The target is a YkgJ family cysteine cluster protein from a Myxococcales bacterium.

Target sequence: MENRWYQAGLSFSCTRCGNCCTGSPGTVFVSPPEIKKLATAVELDADAFIQVYTRTLQDGATSLRERSDGSCALYDPQKGCTVYGARPRQCQTFPFWRKVVASETAWDREARQCPGMNRGSIRPAHEIEQTSANDGTLSSARAKETRFNPPSAGRPPR

Starting minibinder sequence: MSERASRRESREFFAEFVVGIFPPDPRSVEVLREFLARPPDEVEELVEEAFESPRDRRKYARFLLRVLDVYELEAENPQLKRYLERIVASPER

Computed backbone of the complex, before any changes:
């Protein structure tokens, strides 16, 4: 099926509401370079950051840690995301994740929780496709699985 | 025991403490709670004995404040939290 339901584009402008940081239980994948950037942002060395702010998943991938209420450990109720400028790829690409843009129904479900969706400038369909193709939601185990097959466009995976 | 030996003992305590509070599971939480049950002035003395440099004290204080925040134990010893906040806020000199 080559027909994209978002052919006319989709709008998004982050309002920094914090709902994606507090709403759903979830995994926020972080790569070693992203860990270094985040550690610098909170003024810890990388080893200390890993100990405080991350957890290891069953497949060996690394995720950010949650508080007991399910919110991201780097979210502050008064300040918002304390590392907004250093957000991992997964947080930077929301709401243009593959599974969110897979259907209008999936998009509308997320839009109920994110007031920035359907707001702001229209992102063209080709940009949505490019963003969702590398949205940061893949575990490191899946990234390892694809390293034998370089992209047909000649660019290495991230 | 000399002052050098006491400082070595305090550093060894904190090295083992850091190992014992991770990963966050029931055992690690218990280690942290046992630490927080100490009198606040005793914990302050241990930090000052272990770390002579203001830079190292700020680094340790920042780390511990992050641990208390993530484990949601900041209220367990408010005097210690205030001490650590003062250390972090101190000028570099």
């Amino acid at each position: 099926m080559e027909n994209r339901w978002y052919q006319a584009g989709l709008s998004f402008s982050c309002t920094r509401c914090g709902n994606c940081c507090t709403g759903s239980p979830g995994t926020v994948f972080v790569s070693p370079p992203e860990i270094k950037k985040l550690a610098t942002a909170v003024e810890l060395d990388a080893d200390a950051f890993i100990q405080v702010y991350t957890r290891t998943l069953q497949d060996g991938a690394t995720s950010l840690r949650e508080r007991s209420d399910g919110s991201c450990a780097l979210y502050d109720p008064q300040k918002g995301c304390t590392v907004y400028g250093a957000r991992p790829r997964q947080c930077q690409t929301f709401p243009f994740w593959r599974k969110v843009v897979a259907s209008e129904t999936a998009w509308d479900r997320e839009a109920r929780q994110c007031p920035g969706m359907n707001r702001g400038s229209i992102r063209p369909a080709h940009e949505i496709e490019q963003t969702s193709a590398n949205d940061g939601t893949l575990s490191s185990a899946r990234a390892k699985e694809t390293r034998f097959n370089p992209p047909s466009a000649g660019r290495p995976p991230r | 025991m000399s002052e050098r030996a006491s400082r070595r003992e305090s550093r060894e305590f904190f090295a083992e403490f850091v190992v014992g509070i991770f990963p966050p599971d029931p055992r690690s939480v218990e280690v942290l709670r046992e630490f927080l049950a100490r009198p606040p002035d005793e914990v302050e003395e241990l930090v000052e004995e272990a770390f002579e440099s203001p830079r190292d004290r700020r680094k340790y204080a920042r780390f511990l404040l992050r641990v208390l925040d993530v484990y949601e134990l900041e209220a367990e010893n408010p005097q210690l939290k205030r001490y650590l906040e003062r250390i972090v806020a101190s000028p570099e000199r």

Every structure and every effect on binding described here is a computational prediction, not a measurement.

## Variant 1: F17Y

F17Y adds a hydroxyl to the binder's Phe17, a helix 1 residue with no steady hold on the target. Predicted binding is about the same as for the starting design, which remains the reference, meaning the best design so far. The binder shifts on the target, but Tyr17 finds no lasting partner either.

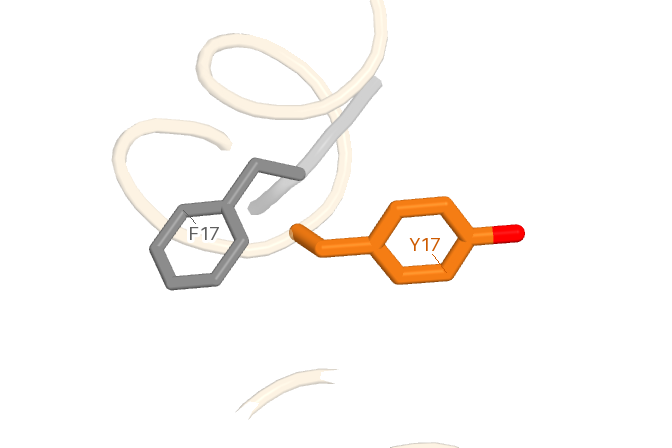
F17Y, with the old side chain in gray and the new in orange; target residues, blue in close-ups, are too distant to be drawn here. Throughout, dashed lines are the polar contacts of just the one model drawn; the text goes by what most predictions agree on, which may be fewer bonds.

## Variant 2: V18I

V18I slightly enlarges the binder's Val18, also in helix 1 and without a stable target contact. Predicted affinity is essentially unchanged, so the reference stays. The pose moves and Ile18 grazes the target's Gln51, probably too lightly to matter.

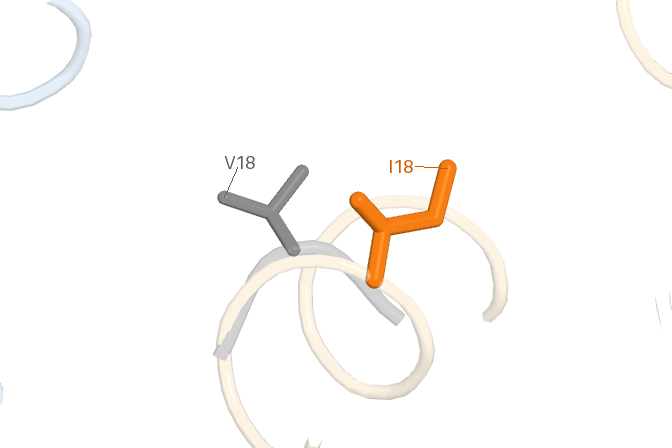
V18I, with the old binder laid onto the new pose and no target residue near enough to draw.

## Variant 3: K59A+E72K

K59A+E72K alters two charged binder residues. Lys59 in helix 4 brushes the target's Asp45, while Glu72, in the following loop, forms hydrogen bonds with the target's Ser68, including its backbone. The predicted loss is large, and both edits are dropped. The binder can no longer be placed with confidence. Removing a positive charge near Asp45 or disrupting the bonds to Ser68 could be responsible, but their effects cannot be separated here.

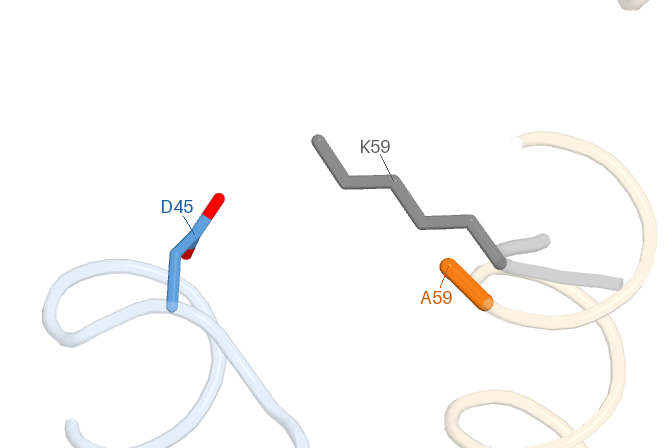
K59A beside target Asp45, with the variant laid onto the reference pose.

## Variant 4: R66H

R66H replaces the binder's Arg66 in helix 4, which lies against the target's Val42, Leu44 and Tyr53 and hydrogen-bonds to the Val42 backbone. This variant is predicted to bind better and becomes the reference. In a shifted pose, His66 keeps those contacts and adds a hydrogen bond to Tyr53. Its compact ring seems to suit a site that combines nonpolar surface with hydrogen-bond partners.

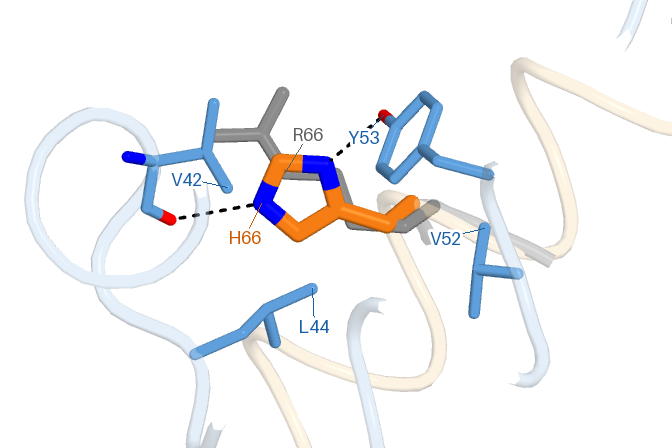
R66H among target residues Val42, Leu44, Val52 and Tyr53.

## Variant 5: H66W

H66W puts tryptophan in place of the binder's His66, which touches the target's Leu44 and hydrogen-bonds to its Val42 and Tyr53. Predicted binding is much weaker, so histidine stays. No reliable bound arrangement emerges. The larger ring may not fit, and its single nitrogen is unlikely to reproduce histidine's hydrogen bonding.

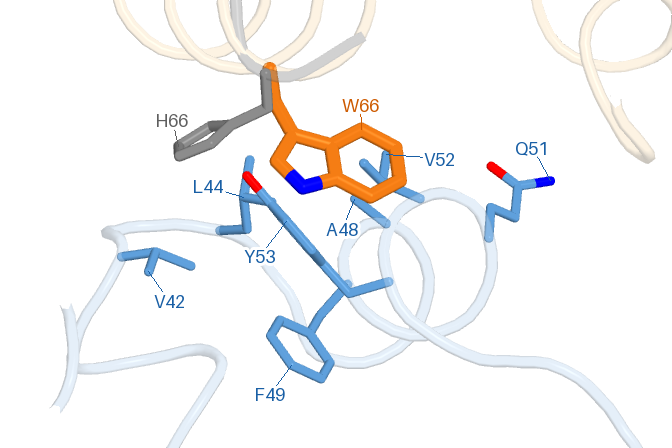
H66W laid onto the reference pose, with target residues including Val42, Leu44 and Tyr53.

## Variant 6: V67M

V67M lengthens the binder's Val67, a helix 4 residue that only just reaches the target's Val52. Predicted affinity decreases, and the edit is discarded. Met67 does rest more fully against Val52, so the contacts do not explain the loss. One possibility is the cost of holding a long, flexible side chain in place.

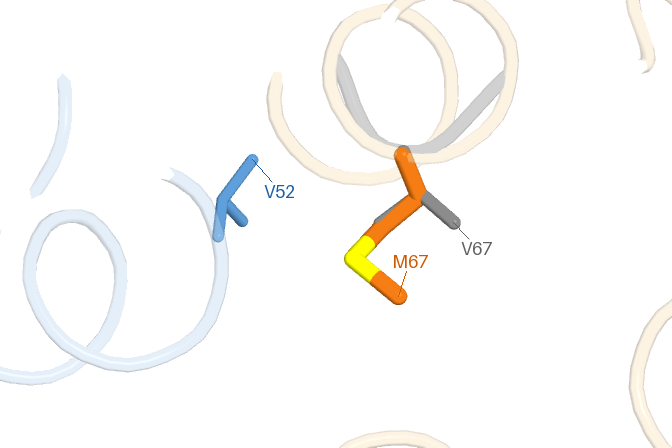
V67M next to target Val52.

## Variant 7: H66R+D69P

H66R+D69P changes two positions in the binder's helix 4. His66 engages the target's Val42, Leu44 and Tyr53, and Asp69 holds the target's Arg67 through a salt bridge and a backbone hydrogen bond. The variant is a far poorer predicted binder and is not kept. Its placement is too uncertain to read contacts from. Arginine was workable, though less favorable, in the starting design, so proline probably adds to the damage by removing the charge and straining the helix.

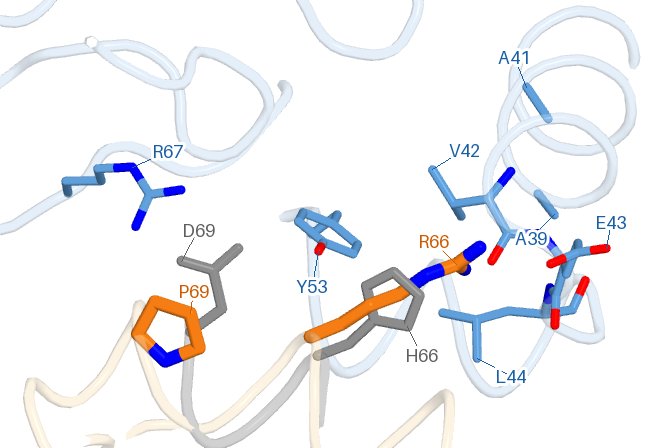
H66R+D69P laid onto the reference pose, with target residues including Val42, Leu44, Tyr53 and Arg67.

## Variant 8: V18Q

V18Q places a polar amide at the binder's Val18, which in the current reference lightly touches the target's Gln51. The result is a predicted loss, and valine stays. Gln18 has no steady target partner, and the binder's Pro24 loses its contact with the target's Arg65. The edit may therefore act indirectly, by changing how the nearby loop sits.

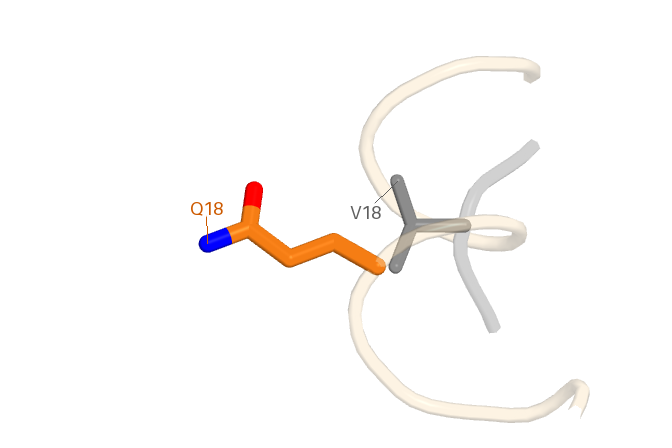
V18Q, with the old binder overlaid on the new pose and no target residue within drawing range.

## Variant 9: Y71F

Y71F removes the hydroxyl from the binder's Tyr71, a helix 4 residue lacking any consistent target contact. Predicted binding is stronger, and this becomes the reference. Phe71 settles against the target's Val52 and Arg65. Elsewhere, binder Val70 regains contact with target Ala73, while binder Pro24 leaves Arg65. Without a hydroxyl that needs water or a partner, the ring is probably easier to bury against valine and the hydrocarbon stretch of arginine.

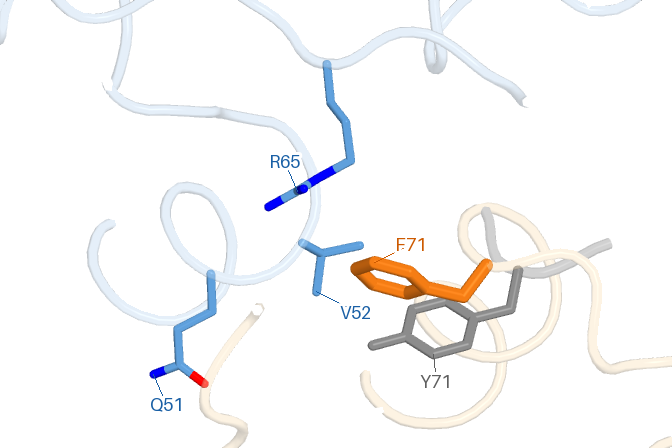
Y71F with target Gln51, Val52 and Arg65.

## Variant 10: R8E+F22I

R8E+F22I reverses the charge of the binder's Arg8, in helix 1 with no steady target contact, and shrinks its loop residue Phe22, which skims the target's Gln51. Predicted affinity increases, and both edits pass into the new reference. Neither Glu8 nor Ile22 holds the target steadily, leaving the gain unexplained by contacts. Overall charge or loop shape might contribute, but neither edit can be credited alone.

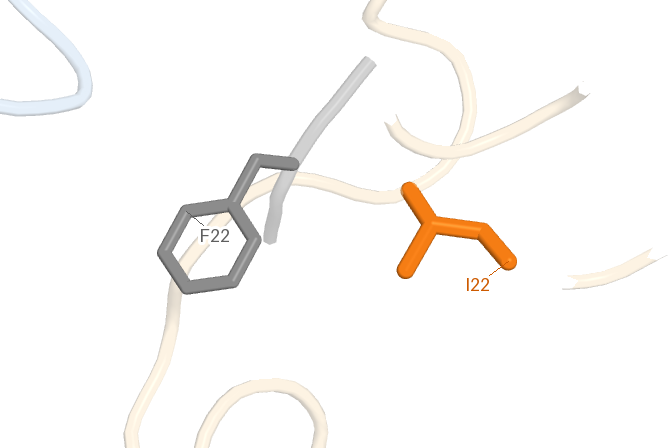
F22I, with the old binder laid onto the new pose and no target residue close enough to show.

## Variant 11: F17Y

F17Y is now applied to the updated reference, where the binder's Phe17 still has no lasting target contact. This time the variant is predicted to bind worse, and it is set aside. Tyr17 also lacks a target partner, but binder Phe63 gains contact with target Leu44 and binder Pro24 loses contact with target Gln51. Since the same edit was neutral earlier, its effect appears to be indirect and to depend on the surrounding design.

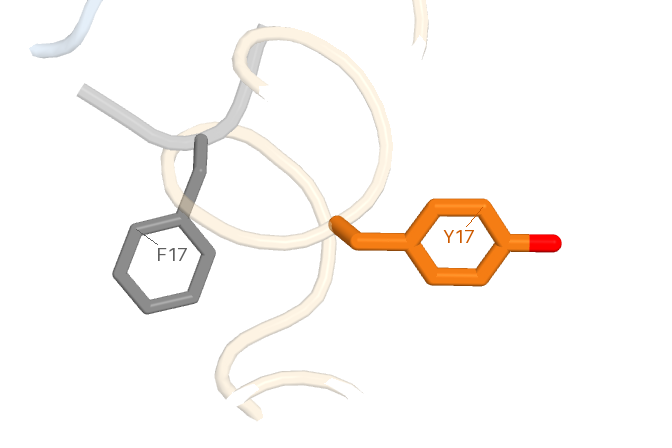
F17Y, with the old binder overlaid on the new pose and no target residue near enough to draw.

## Variant 12: F17Y+P24A

F17Y+P24A pairs that helix 1 edit with alanine at the binder's Pro24, a loop residue resting on the target's Gln51. Predicted binding is weaker, leaving the reference unchanged. Neither new residue keeps a steady target contact, although the binder's Phe63 and Phe71 pick up the target's Leu44 and Val52, respectively. F17Y alone also gives a loss, so alanine need not be the cause.

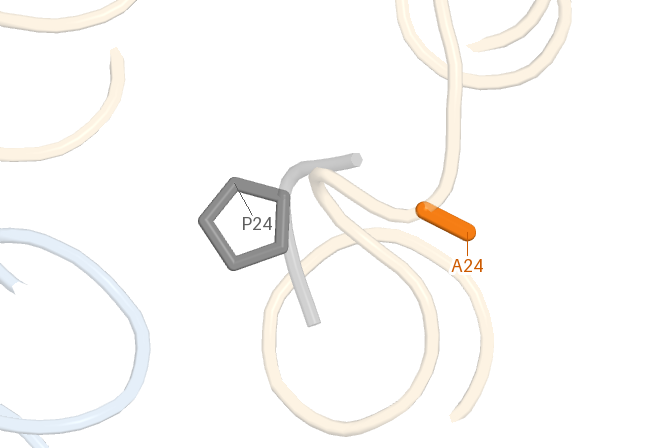
P24A, with the old binder laid onto the new pose and no target residue in drawing range.

## Variant 13: E72I

E72I swaps the binder's Glu72, the hydrogen-bond partner of the target's Ser68, for a nonpolar residue. This is a poorer predicted binder, so glutamate stays. Ile72 leans on the target's Arg67, but its side chain cannot form hydrogen bonds. The new packing apparently fails to repay the lost bonds to Ser68, which also fits the earlier loss with K59A+E72K.

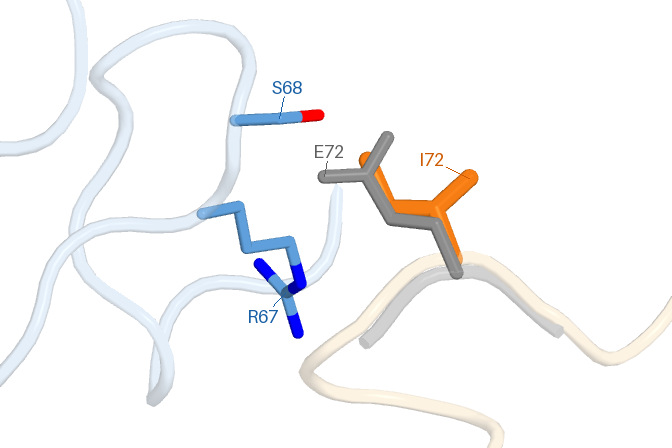
E72I with target Arg67 and Ser68.

## Variant 14: P23S+P24A

P23S+P24A replaces adjacent loop prolines in the binder: Pro23 grazes the target's Gln51, and Pro24 sits against it. Predicted affinity decreases, and neither edit is kept. Ser23 and Ala24 have no stable target contact, while binder Ile22 now meets Gln51. Proline restricts backbone motion, so removing both may leave the loop too loose.

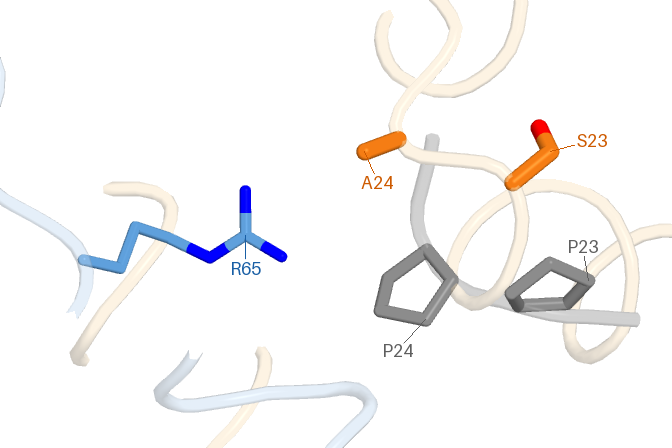
P23S+P24A near target Arg65, with the old binder laid onto the new pose.

## Variant 15: A5M+P24A

A5M+P24A changes the binder's Ala5, a loop residue without a steady target contact, along with Pro24, which lies against the target's Gln51. There is no clear predicted gain or loss, and the reference stands. Met5 finds no lasting partner, while Ala24 makes a backbone hydrogen bond to Gln51 that may offset the lost proline packing.

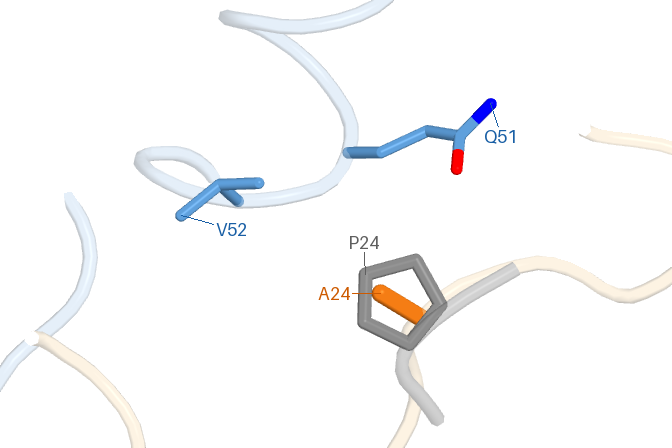
P24A with target Gln51 and Val52.

## Variant 16: P24A

P24A alone removes the binder's proline ring from beside the target's Gln51. Predicted binding is about the same, so Pro24 is retained. Ala24 both touches Gln51 and forms a backbone hydrogen bond to it. This tolerance suggests that the losses in variants 12 and 14 come from the accompanying edits or from the combinations.

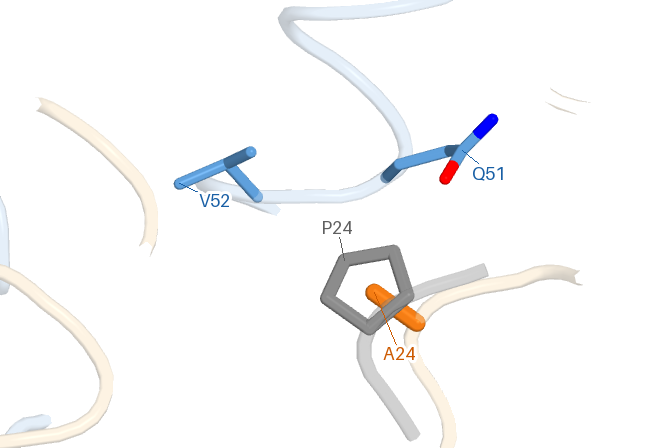
P24A as a single edit, beside target Gln51 and Val52.

## Variant 17: V70D

V70D introduces a negative charge at the binder's Val70, a helix 4 residue nestled among the target's Val52, Tyr53 and Ala73. Predicted affinity decreases sharply, and valine stays. No trustworthy pose is found for the variant. A carboxylate here would probably have to shed water against a largely nonpolar patch, with little in return.

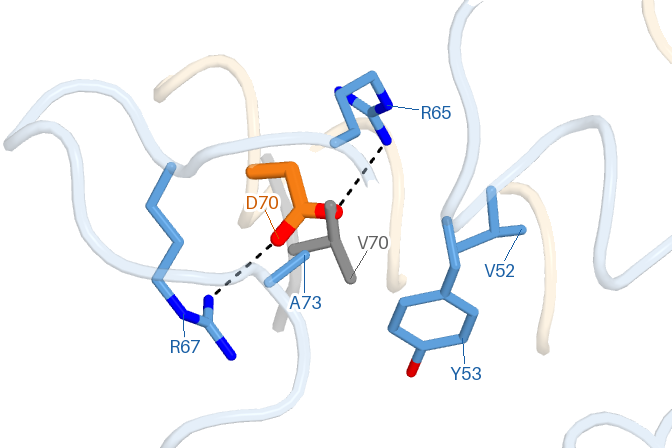
V70D laid onto the reference pose, with target Val52, Tyr53, Arg65, Arg67 and Ala73.

## The resulting design

The best design overall is variant 10, which carries R8E+F22I+R66H+Y71F. It is predicted to bind far better than the starting design, and its interface is modelled with confidence.

Final sequence: MSERASREESREFFAEFVVGIIPPDPRSVEVLREFLARPPDEVEELVEEAFESPRDRRKYARFLLHVLDVFELEAENPQLKRYLERIVASPER

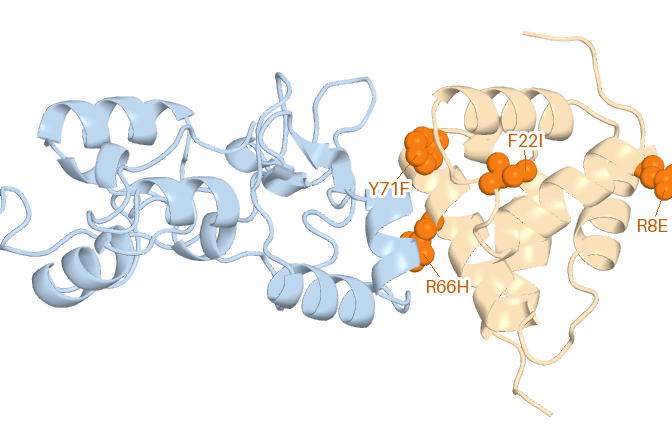
The whole final complex, with the target in pale blue, the binder in pale orange and the side chains that differ from the start as orange spheres.

## What this target wants from a binder

The predictions favor an interface carried by the binder's helix 4, with a largely nonpolar center. Binder Phe63 covers target Ala48 and Val52, binder Val70 meets target Val52, Tyr53 and Ala73, and binder Phe71, preferred over tyrosine, lies against target Arg65. At binder position 66, histidine does best of the residues tried, combining packing with hydrogen bonds to the target's Val42 backbone and Tyr53.

Around this center, the favored design has complementary polar side chains. The binder's Lys59, Arg62 and Asp69 form salt bridges with the target's Asp45, Glu43 and Arg67, respectively, although none is tested alone. Binder Glu72 hydrogen-bonds to target Ser68, and binder position 24 accepts proline or alanine beside target Gln51.

In the binder, the predictions argue most strongly against tryptophan at 66, aspartate at 70 and the pairs K59A+E72K and H66R+D69P. They also disfavor isoleucine at 72, methionine at 67, glutamine at 18, tyrosine at 17 in the final design, and replacing Pro23 and Pro24 together. Added contact alone does not ensure a predicted gain, so the safer choice is a side chain whose size and polarity match the patch it faces.